# Mutations in a nanobody against a Neisseriales DUF4224 protein

The target was a DUF4224 domain-containing protein from Neisseriales.

Target sequence: MAMSMFLTNDEIQRLTGYKRPADQLRWLLHRRWLHEVNAANRPIVLRSYADRKLSGNKKTGRNQMQITPNFTMVNG

Starting nanobody, numbered sequentially along the chain: QVQLVESGGALVQPGGSLRLSCAASGFTLDGPINRWYRQAPGKEREWVAGMNEALDLTSYEDSVKGRFTISRDDARNTVYLQMNSLKPEDTAVYYCNVDSDGDYWGQGTQVTVSS

Computed backbone of the complex, before any changes:
């Protein structure tokens, strides 16, 4: 049986500790987990992303993804 | 407040074993990713091992696979790194890292593998 590309609903529930999608989404946002939201308002998280989080990125500077919404002026 | 305290670092002969501990206080380890890093003199800090117990995931740097095991004891709020078959190349300061509501690091514990 092939592993799903996305974390299962059960895995999301274990990861976040919440059963309700709205609470799961709030957790993911607060903890800065990359995710999408499907049409049923449920979180979608890539399994490969969850695996990559174990190693972390080399954090040598602040130009990693921590400043997202405004590219006109981004200074720490 | 939030603290991570590593312990268990020592001088050990090649082929020996050590178990490092990282005790957390001020927060619970139940959700966040737990990692170990190490830094040898004159080198960049490098990732060694990581886990997410909620997703039943662990992974290891290639050079330590099969020798090192990361684990967590929720009752003691502590992360461990069991290091077996130690080599001189494993000599470093070992750091515990928690990626939670912030990026938390311990002070480090020195592991020295030498005859």
């Amino acid at each position: 049986m092939a592993m799903s590309m996305f974390l299962t609903n059960d895995e999301i529930q274990r990861l976040t500790g919440y059963k309700r999608p709205a609470d799961q989404l709030r957790w993911l946002l607060h903890r800065r987990w990359l995710h999408e939201v499907n049409a049923a308002n449920r979180p979608i998280v890539l399994r490969s992303y969850a695996d990559r989080k174990l190693s972390g990125n080399k954090k040598t500077g602040r130009n990693q993804m921590q400043i997202t919404p405004n590219f006109t002026m981004v200074n720490g | 407040q939030v603290q991570l305290v590593e312990s268990g670092g020592a001088l050990v002969q090649p082929g020996g074993s050590l178990r490092l501990s990282c005790a957390a206080s001020g927060f619970t380890l139940d959700g966040p990713i737990n990692r170990w890093y190490r830094q040898a003199p004159g080198k960049e800090r490098e990732w060694v091992a990581g886990m997410n117990e909620a997703l039943d995931l662990t992974s290891y740097e290639d050079s330590v696979k099969g020798r090192f095991t990361i684990s967590r004891d929720d009752a003691r709020n502590t992360v461990y790194l069991q290091m077996n078959s130690l080599k001189p190349e494993d000599t470093a300061v070992y750091y515990c890292n928690v990626d939670s509501d912030g990026d938390y690091w311990g002070q480090g514990t020195q592991v020295t593998v030498s005859s």

All structures and binding changes described here were predicted by computation, not observed in experiments.

## G50R + D101S

G50R in CDR2 and D101S in CDR3 were together predicted to be very harmful. In the parent, binder G50 lay just within reach of target L54, and binder D101 rested against target H30. The variant could not be placed reliably on the target. Arginine may have crowded a space that glycine, having no side chain, left open.

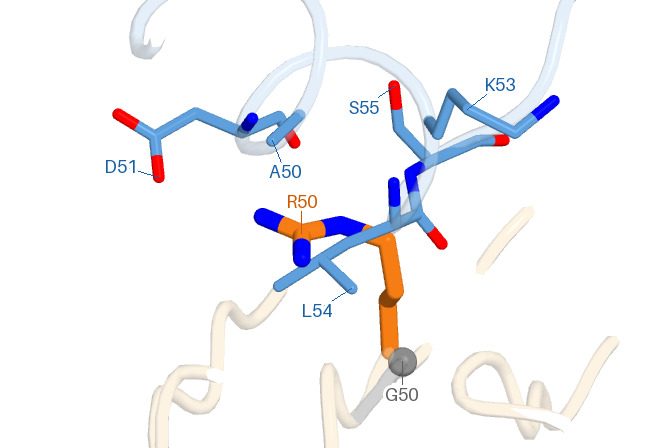
G50R overlaid on the parent's pose, with the old residue gray, the new one orange and target residues, including A50, K53 and L54, blue. Only one of the repeated predictions is pictured each time, with dashes for its possible hydrogen bonds; the text follows the consensus of the predictions, so the two can differ.

## L55N + T58W

This pair of CDR2 mutations was expected to reduce affinity greatly. Binder L55 had contacted target L7, E11 and L15, while binder T58 only grazed target L54. No dependable complex emerged. A polar asparagine plausibly suited the two target leucines poorly, although the bulky tryptophan could also have interfered.

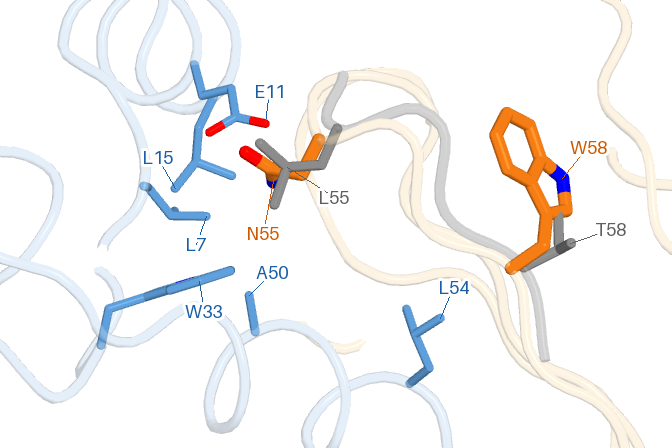
L55N + T58W overlaid on the parent's pose, near target L7, E11, L15 and L54.

## D101P + G102P

Two prolines in CDR3, D101P + G102P, were predicted to be helpful, and this variant became the parent. The binder shifted, and its residue 101 exchanged contact with target H30 for target R31 and R32. Binder position 102 made no lasting contact before or after. Binder D99 gained a backbone hydrogen bond to target R31, while binder R35 came close to the similarly charged target K53. Proline restricts the backbone, so the pair may have held the loop in a favorable shape.

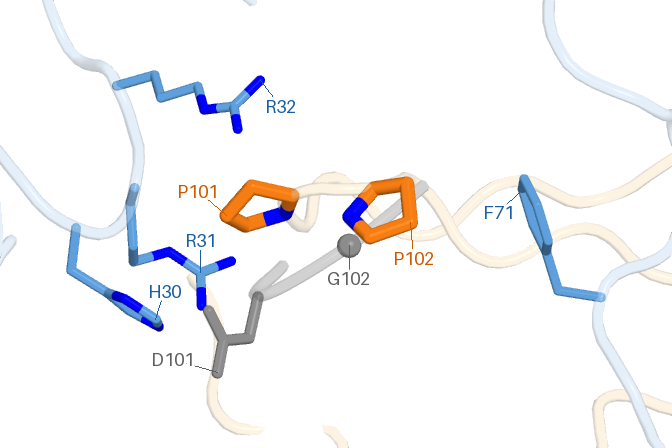
D101P + G102P near target H30, R31 and R32, with the previous binder overlaid on the new pose.

## L55K + P101Q

A large loss of affinity was expected from L55K + P101Q. The parent's L55 had lain against target L7 and E11, and its P101 against target R31 and R32. Lysine might in principle have paired with target E11, but the variant had no well-defined binding mode. Lost nonpolar contact in CDR2 or a looser CDR3 could have been responsible.

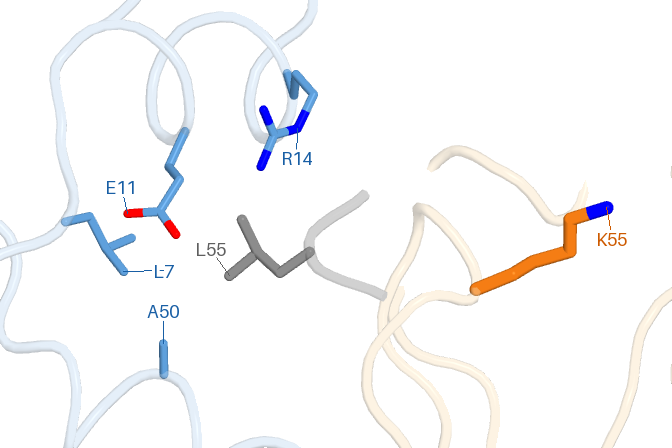
L55K overlaid on the parent's pose, beside target L7, E11, R14 and A50.

## R35W + S100R

R35W in CDR1, combined with S100R in CDR3, was predicted to be strongly harmful. Binder R35 had hydrogen-bonded to the backbone of target K53 and L54 and contacted L54 and S55. Binder S100 had brushed target R31. The variant's placement was uncertain. Tryptophan probably could not reproduce arginine's hydrogen bonds, and the new arginine may have been repelled by target R31.

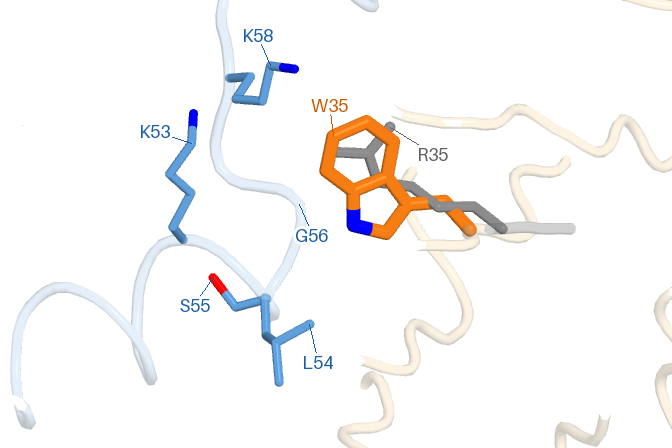
R35W beside target K53, L54, S55, G56 and K58.

## R35Y + D99S

R35Y + D99S was expected to reduce affinity sharply, and no reliable complex was obtained. Both mutations altered partners of target K53: binder R35 had bonded to its backbone, and binder D99 in CDR3 had formed a salt bridge with its side chain. Any relief of repulsion between the arginine and lysine apparently did not make up for disturbing these interactions.

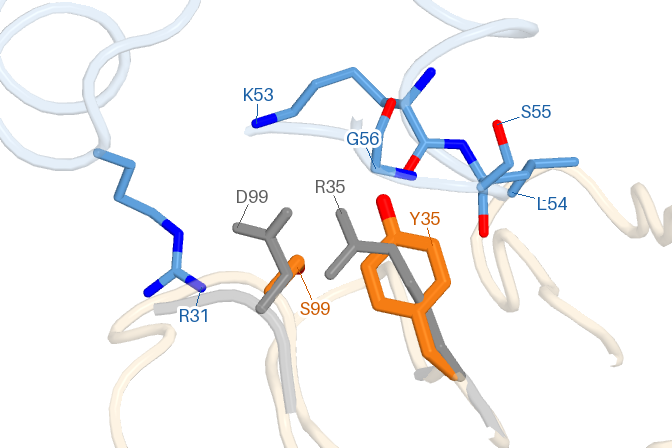
R35Y + D99S overlaid on the parent's pose, near target R31, K53, L54 and S55.

## R35Y + D99W

The prediction for R35Y + D99W was also very harmful. This variant gave up the same hydrogen-bonding arginine and the same acidic partner for target K53, and it found no settled orientation. Small and large replacements at binder position 99 thus fared alike, leaving open whether the tyrosine or the missing aspartate mattered more.

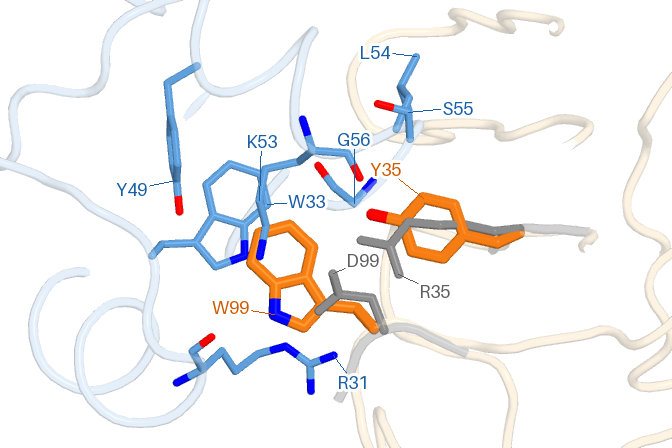
R35Y + D99W overlaid on the parent's pose, near target R31, W33, Y49, K53 and L54.

## N52H + S100K

N52H in CDR2 with S100K in CDR3 was expected to lower affinity substantially. Binder N52 had made only glancing contact with target L15, W33 and L54, as had binder S100 with target R31. The variant's contacts could not be established. Histidine may have been too large for its site, and lysine may have brought positive charge too near target R31.

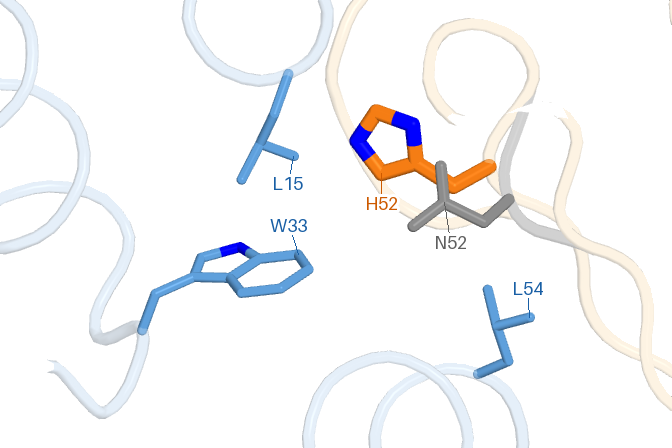
N52H among target L15, W33 and L54.

## N52T + P102S

Together, N52T + P102S were predicted to be highly harmful, leaving no trustworthy binding geometry. Binder N52 had only skimmed target L15, W33 and L54, and binder P102 had no persistent target contact. These contacts did not explain so large an effect, which may instead have reflected altered loop shapes.

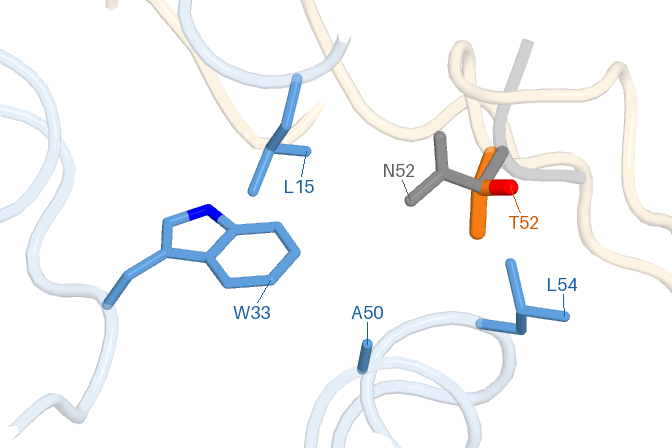
N52T overlaid on the parent's pose, near target L15, W33, A50 and L54.

## G31Q + P32S

The CDR1 mutations G31Q + P32S were expected to enhance affinity and were carried forward with the CDR3 prolines. Binder G31 had scarcely reached target R31, whereas Q31 lay against target W27. Binder P32 had contacted target L15 and W27, but S32 had no regular partner.

As the binder shifted, its L55 gained contact with target L15 and its L57 with target A50, and its R35 moved away from the charge of target K53. Binder I33 lost contact with target W33, and binder D99 lost its backbone hydrogen bond to target R31. The benefit may have come from this overall reseating.

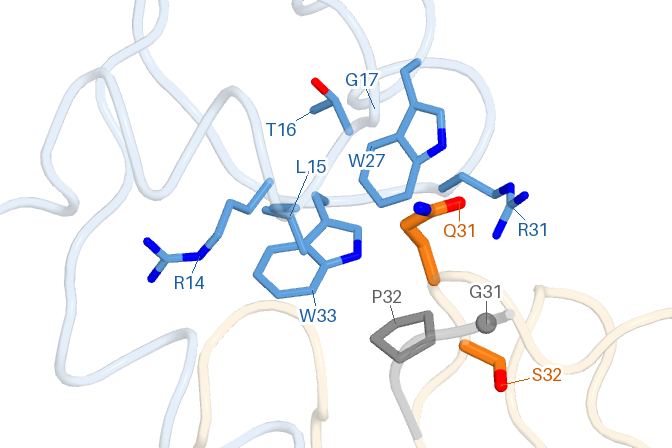
G31Q + P32S near target L15, T16, W27, R31 and W33.

## R35K + L57V

R35K + L57V was predicted to be severely harmful. In the parent, R35 hydrogen-bonded to the backbone of target K53 and L54, and L57 in CDR2 covered target A50 and L54. The variant could not be positioned with confidence. Lysine kept the charge but lacked arginine's broad array of hydrogen-bond donors, and valine may have been too short to reach the target helix.

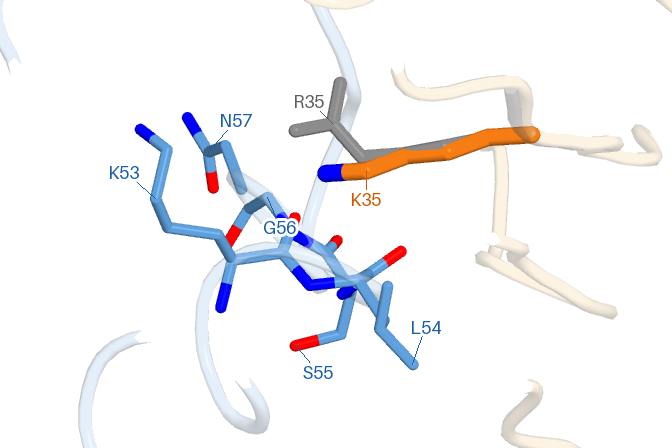
R35K overlaid on the parent's pose, beside target K53 through N57.

## G50D + N52E

Affinity was expected to fall steeply with G50D + N52E, which yielded no credible complex. Binder G50 and N52 had both bordered target L54, with N52 also close to target L15 and W33. Burying acidic groups against these hydrophobic residues would probably have cost hydration without supplying a charged partner.

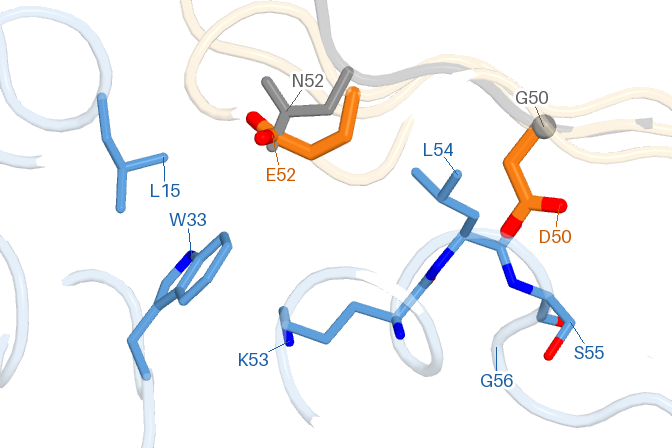
G50D + N52E overlaid on the parent's pose, near target L15, W33, K53 and L54.

## L55V + P101D

The variant L55V + P101D was predicted to be very harmful. Binder L55 had spanned target L7, E11 and L15, and binder P101 had leaned on target R31. The new arrangement remained unresolved. Aspartate at 101 had been compatible with a modelled complex in the starting design, which cast some suspicion on the shorter valine, although the surrounding loops had since changed.

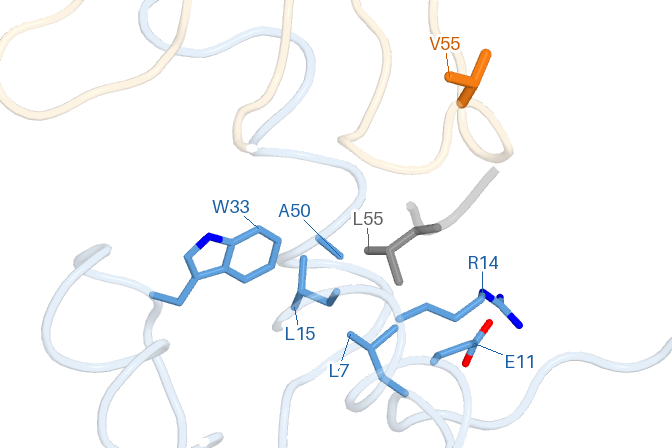
L55V overlaid on the parent's pose, beside target L7, E11, R14 and L15.

## L57M + S100L

L57M + S100L was predicted to be helpful, and both mutations joined the parent. Binder M57 kept leucine's contacts with target A50 and L54, consistent with a long, flexible nonpolar chain suiting that helix face. Binder L100 kept the backbone hydrogen bond that serine had made to target R31.

The new contacts lay elsewhere. Binder Q31 gained a hydrogen bond to the backbone of target T16 and another from its own backbone to target R31, and binder P101 regained target R32. Either mutation could have prompted these adjustments.

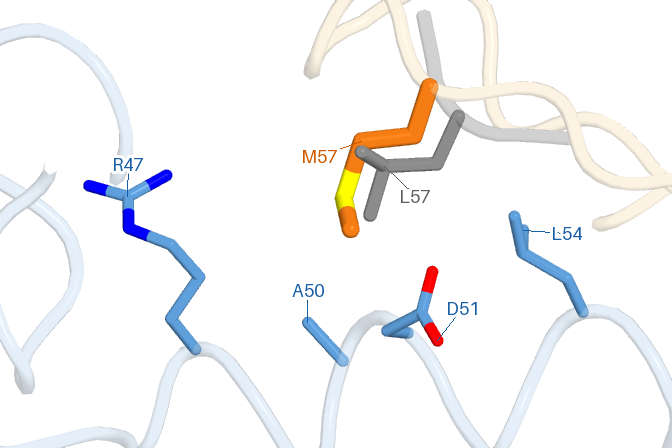
L57M beside target R47, A50, D51 and L54.

## N52T + D56N

The CDR2 pair N52T + D56N was expected to reduce affinity greatly. The binder shifted, and T52 settled against target L54 in place of asparagine's light contacts with target L15, W33 and L54. Binder I33 gained contact with target W33, while binder position 56 had no stable partner in either form. The contacts offered no clear explanation, though N52T had now appeared in both this and an earlier strongly disfavored variant.

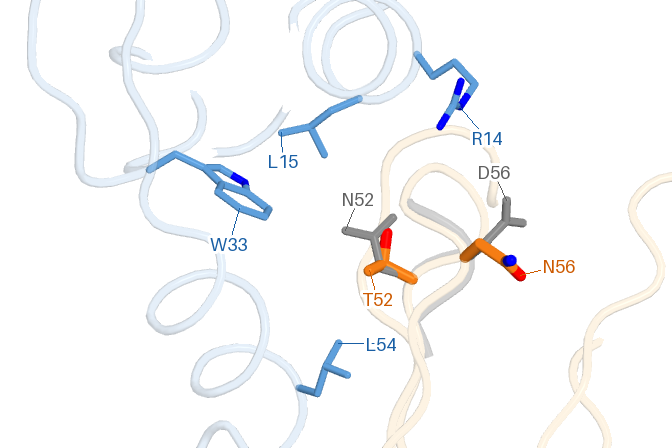
N52T + D56N near target R14, L15, W33 and L54.

## G50D + M57K

A strongly harmful effect was predicted for G50D + M57K. Binder G50 had sat at the edge of target L54, and binder M57 had rested on target A50 and L54. No convincing placement was found for the variant, plausibly because both mutations put charge beside the same target leucine.

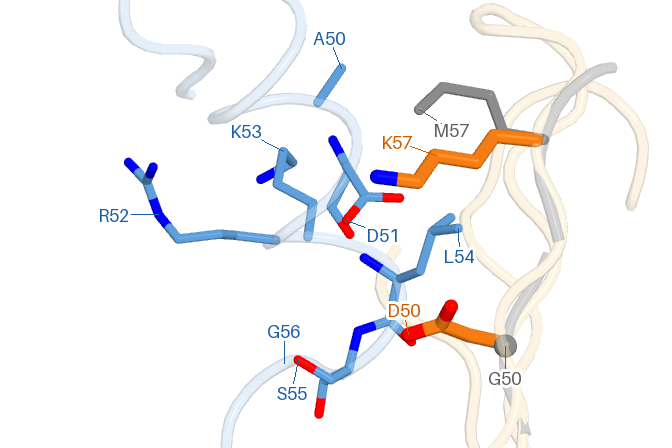
G50D + M57K overlaid on the parent's pose, beside target A50 through G56.

## Q31N + N52L

Q31N + N52L was expected to reduce affinity, and the parent was retained. Binder N31 kept glutamine's hydrogen bond to the backbone of target L15, but those to target T16 and R31 were lost. Binder L52 made fuller contact with target L15 and W33 than asparagine had, yet the binder shifted and its L55 lost target L15. The shorter reach at 31, or displacement by the new leucine, may have outweighed the added hydrophobic contact.

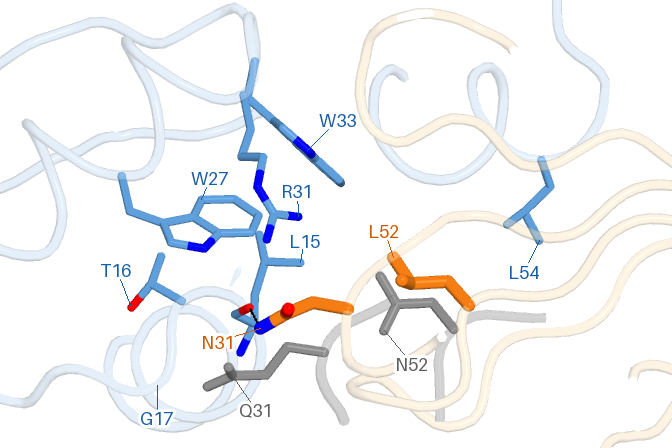
Q31N + N52L near target L15, T16, R31, W33 and L54.

## The final design and the target's preferences

The best design carried G31Q + P32S + L57M + S100L + D101P + G102P. It was predicted to bind far better than the starting nanobody, and its interface was modelled with confidence.

Final sequence: QVQLVESGGALVQPGGSLRLSCAASGFTLDQSINRWYRQAPGKEREWVAGMNEALDMTSYEDSVKGRFTISRDDARNTVYLQMNSLKPEDTAVYYCNVDLPPDYWGQGTQVTVSS

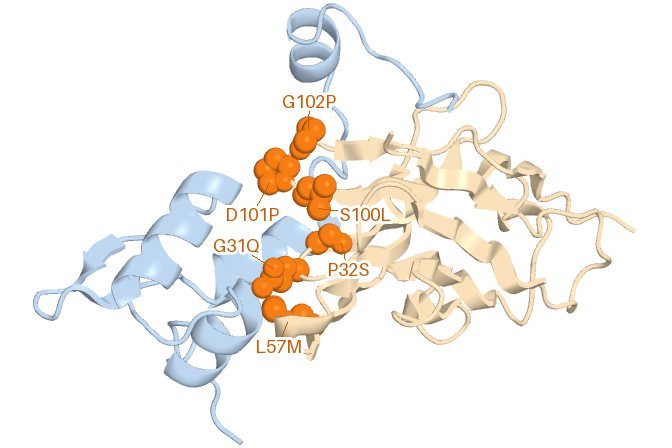
The whole final complex, with the target pale blue, the binder pale orange and side chains that differ from the start as orange spheres.

The predictions favored a binder that surrounded target L54 and hydrogen-bonded to the backbone at the end of its helix. Binder I33, R35, W47, M57 and S59 all contacted that leucine. Binder R35 and the framework residues Y37 and W47 supplied the hydrogen bonds, between them reaching target K53, L54, S55 and N57. Nonpolar side chains of sufficient length were favored in CDR2: leucine at 55 for target L7, E11 and L15, and methionine or leucine at 57 for target A50 and L54. The backbone of binder A54 also bonded to target R14.

In the other loops, the favored combination had glutamine at binder position 31, long enough to reach the backbone of both target L15 and T16, followed by serine. Binder L100 and P101 engaged target R31, with P101 also meeting target R32 and binder P102 perhaps shaping the loop.

The predictions argued against replacing binder R35, even with lysine, and against charged residues at 50, shorter or polar residues at 55 and 57, and positive charge at 100. Every variant that replaced binder N52 or D99 also fared worse, so even a position in light contact, such as 52, was not necessarily free to change. Because all mutations came in pairs, these preferences were inferences from combinations, and none established the effect of a single residue.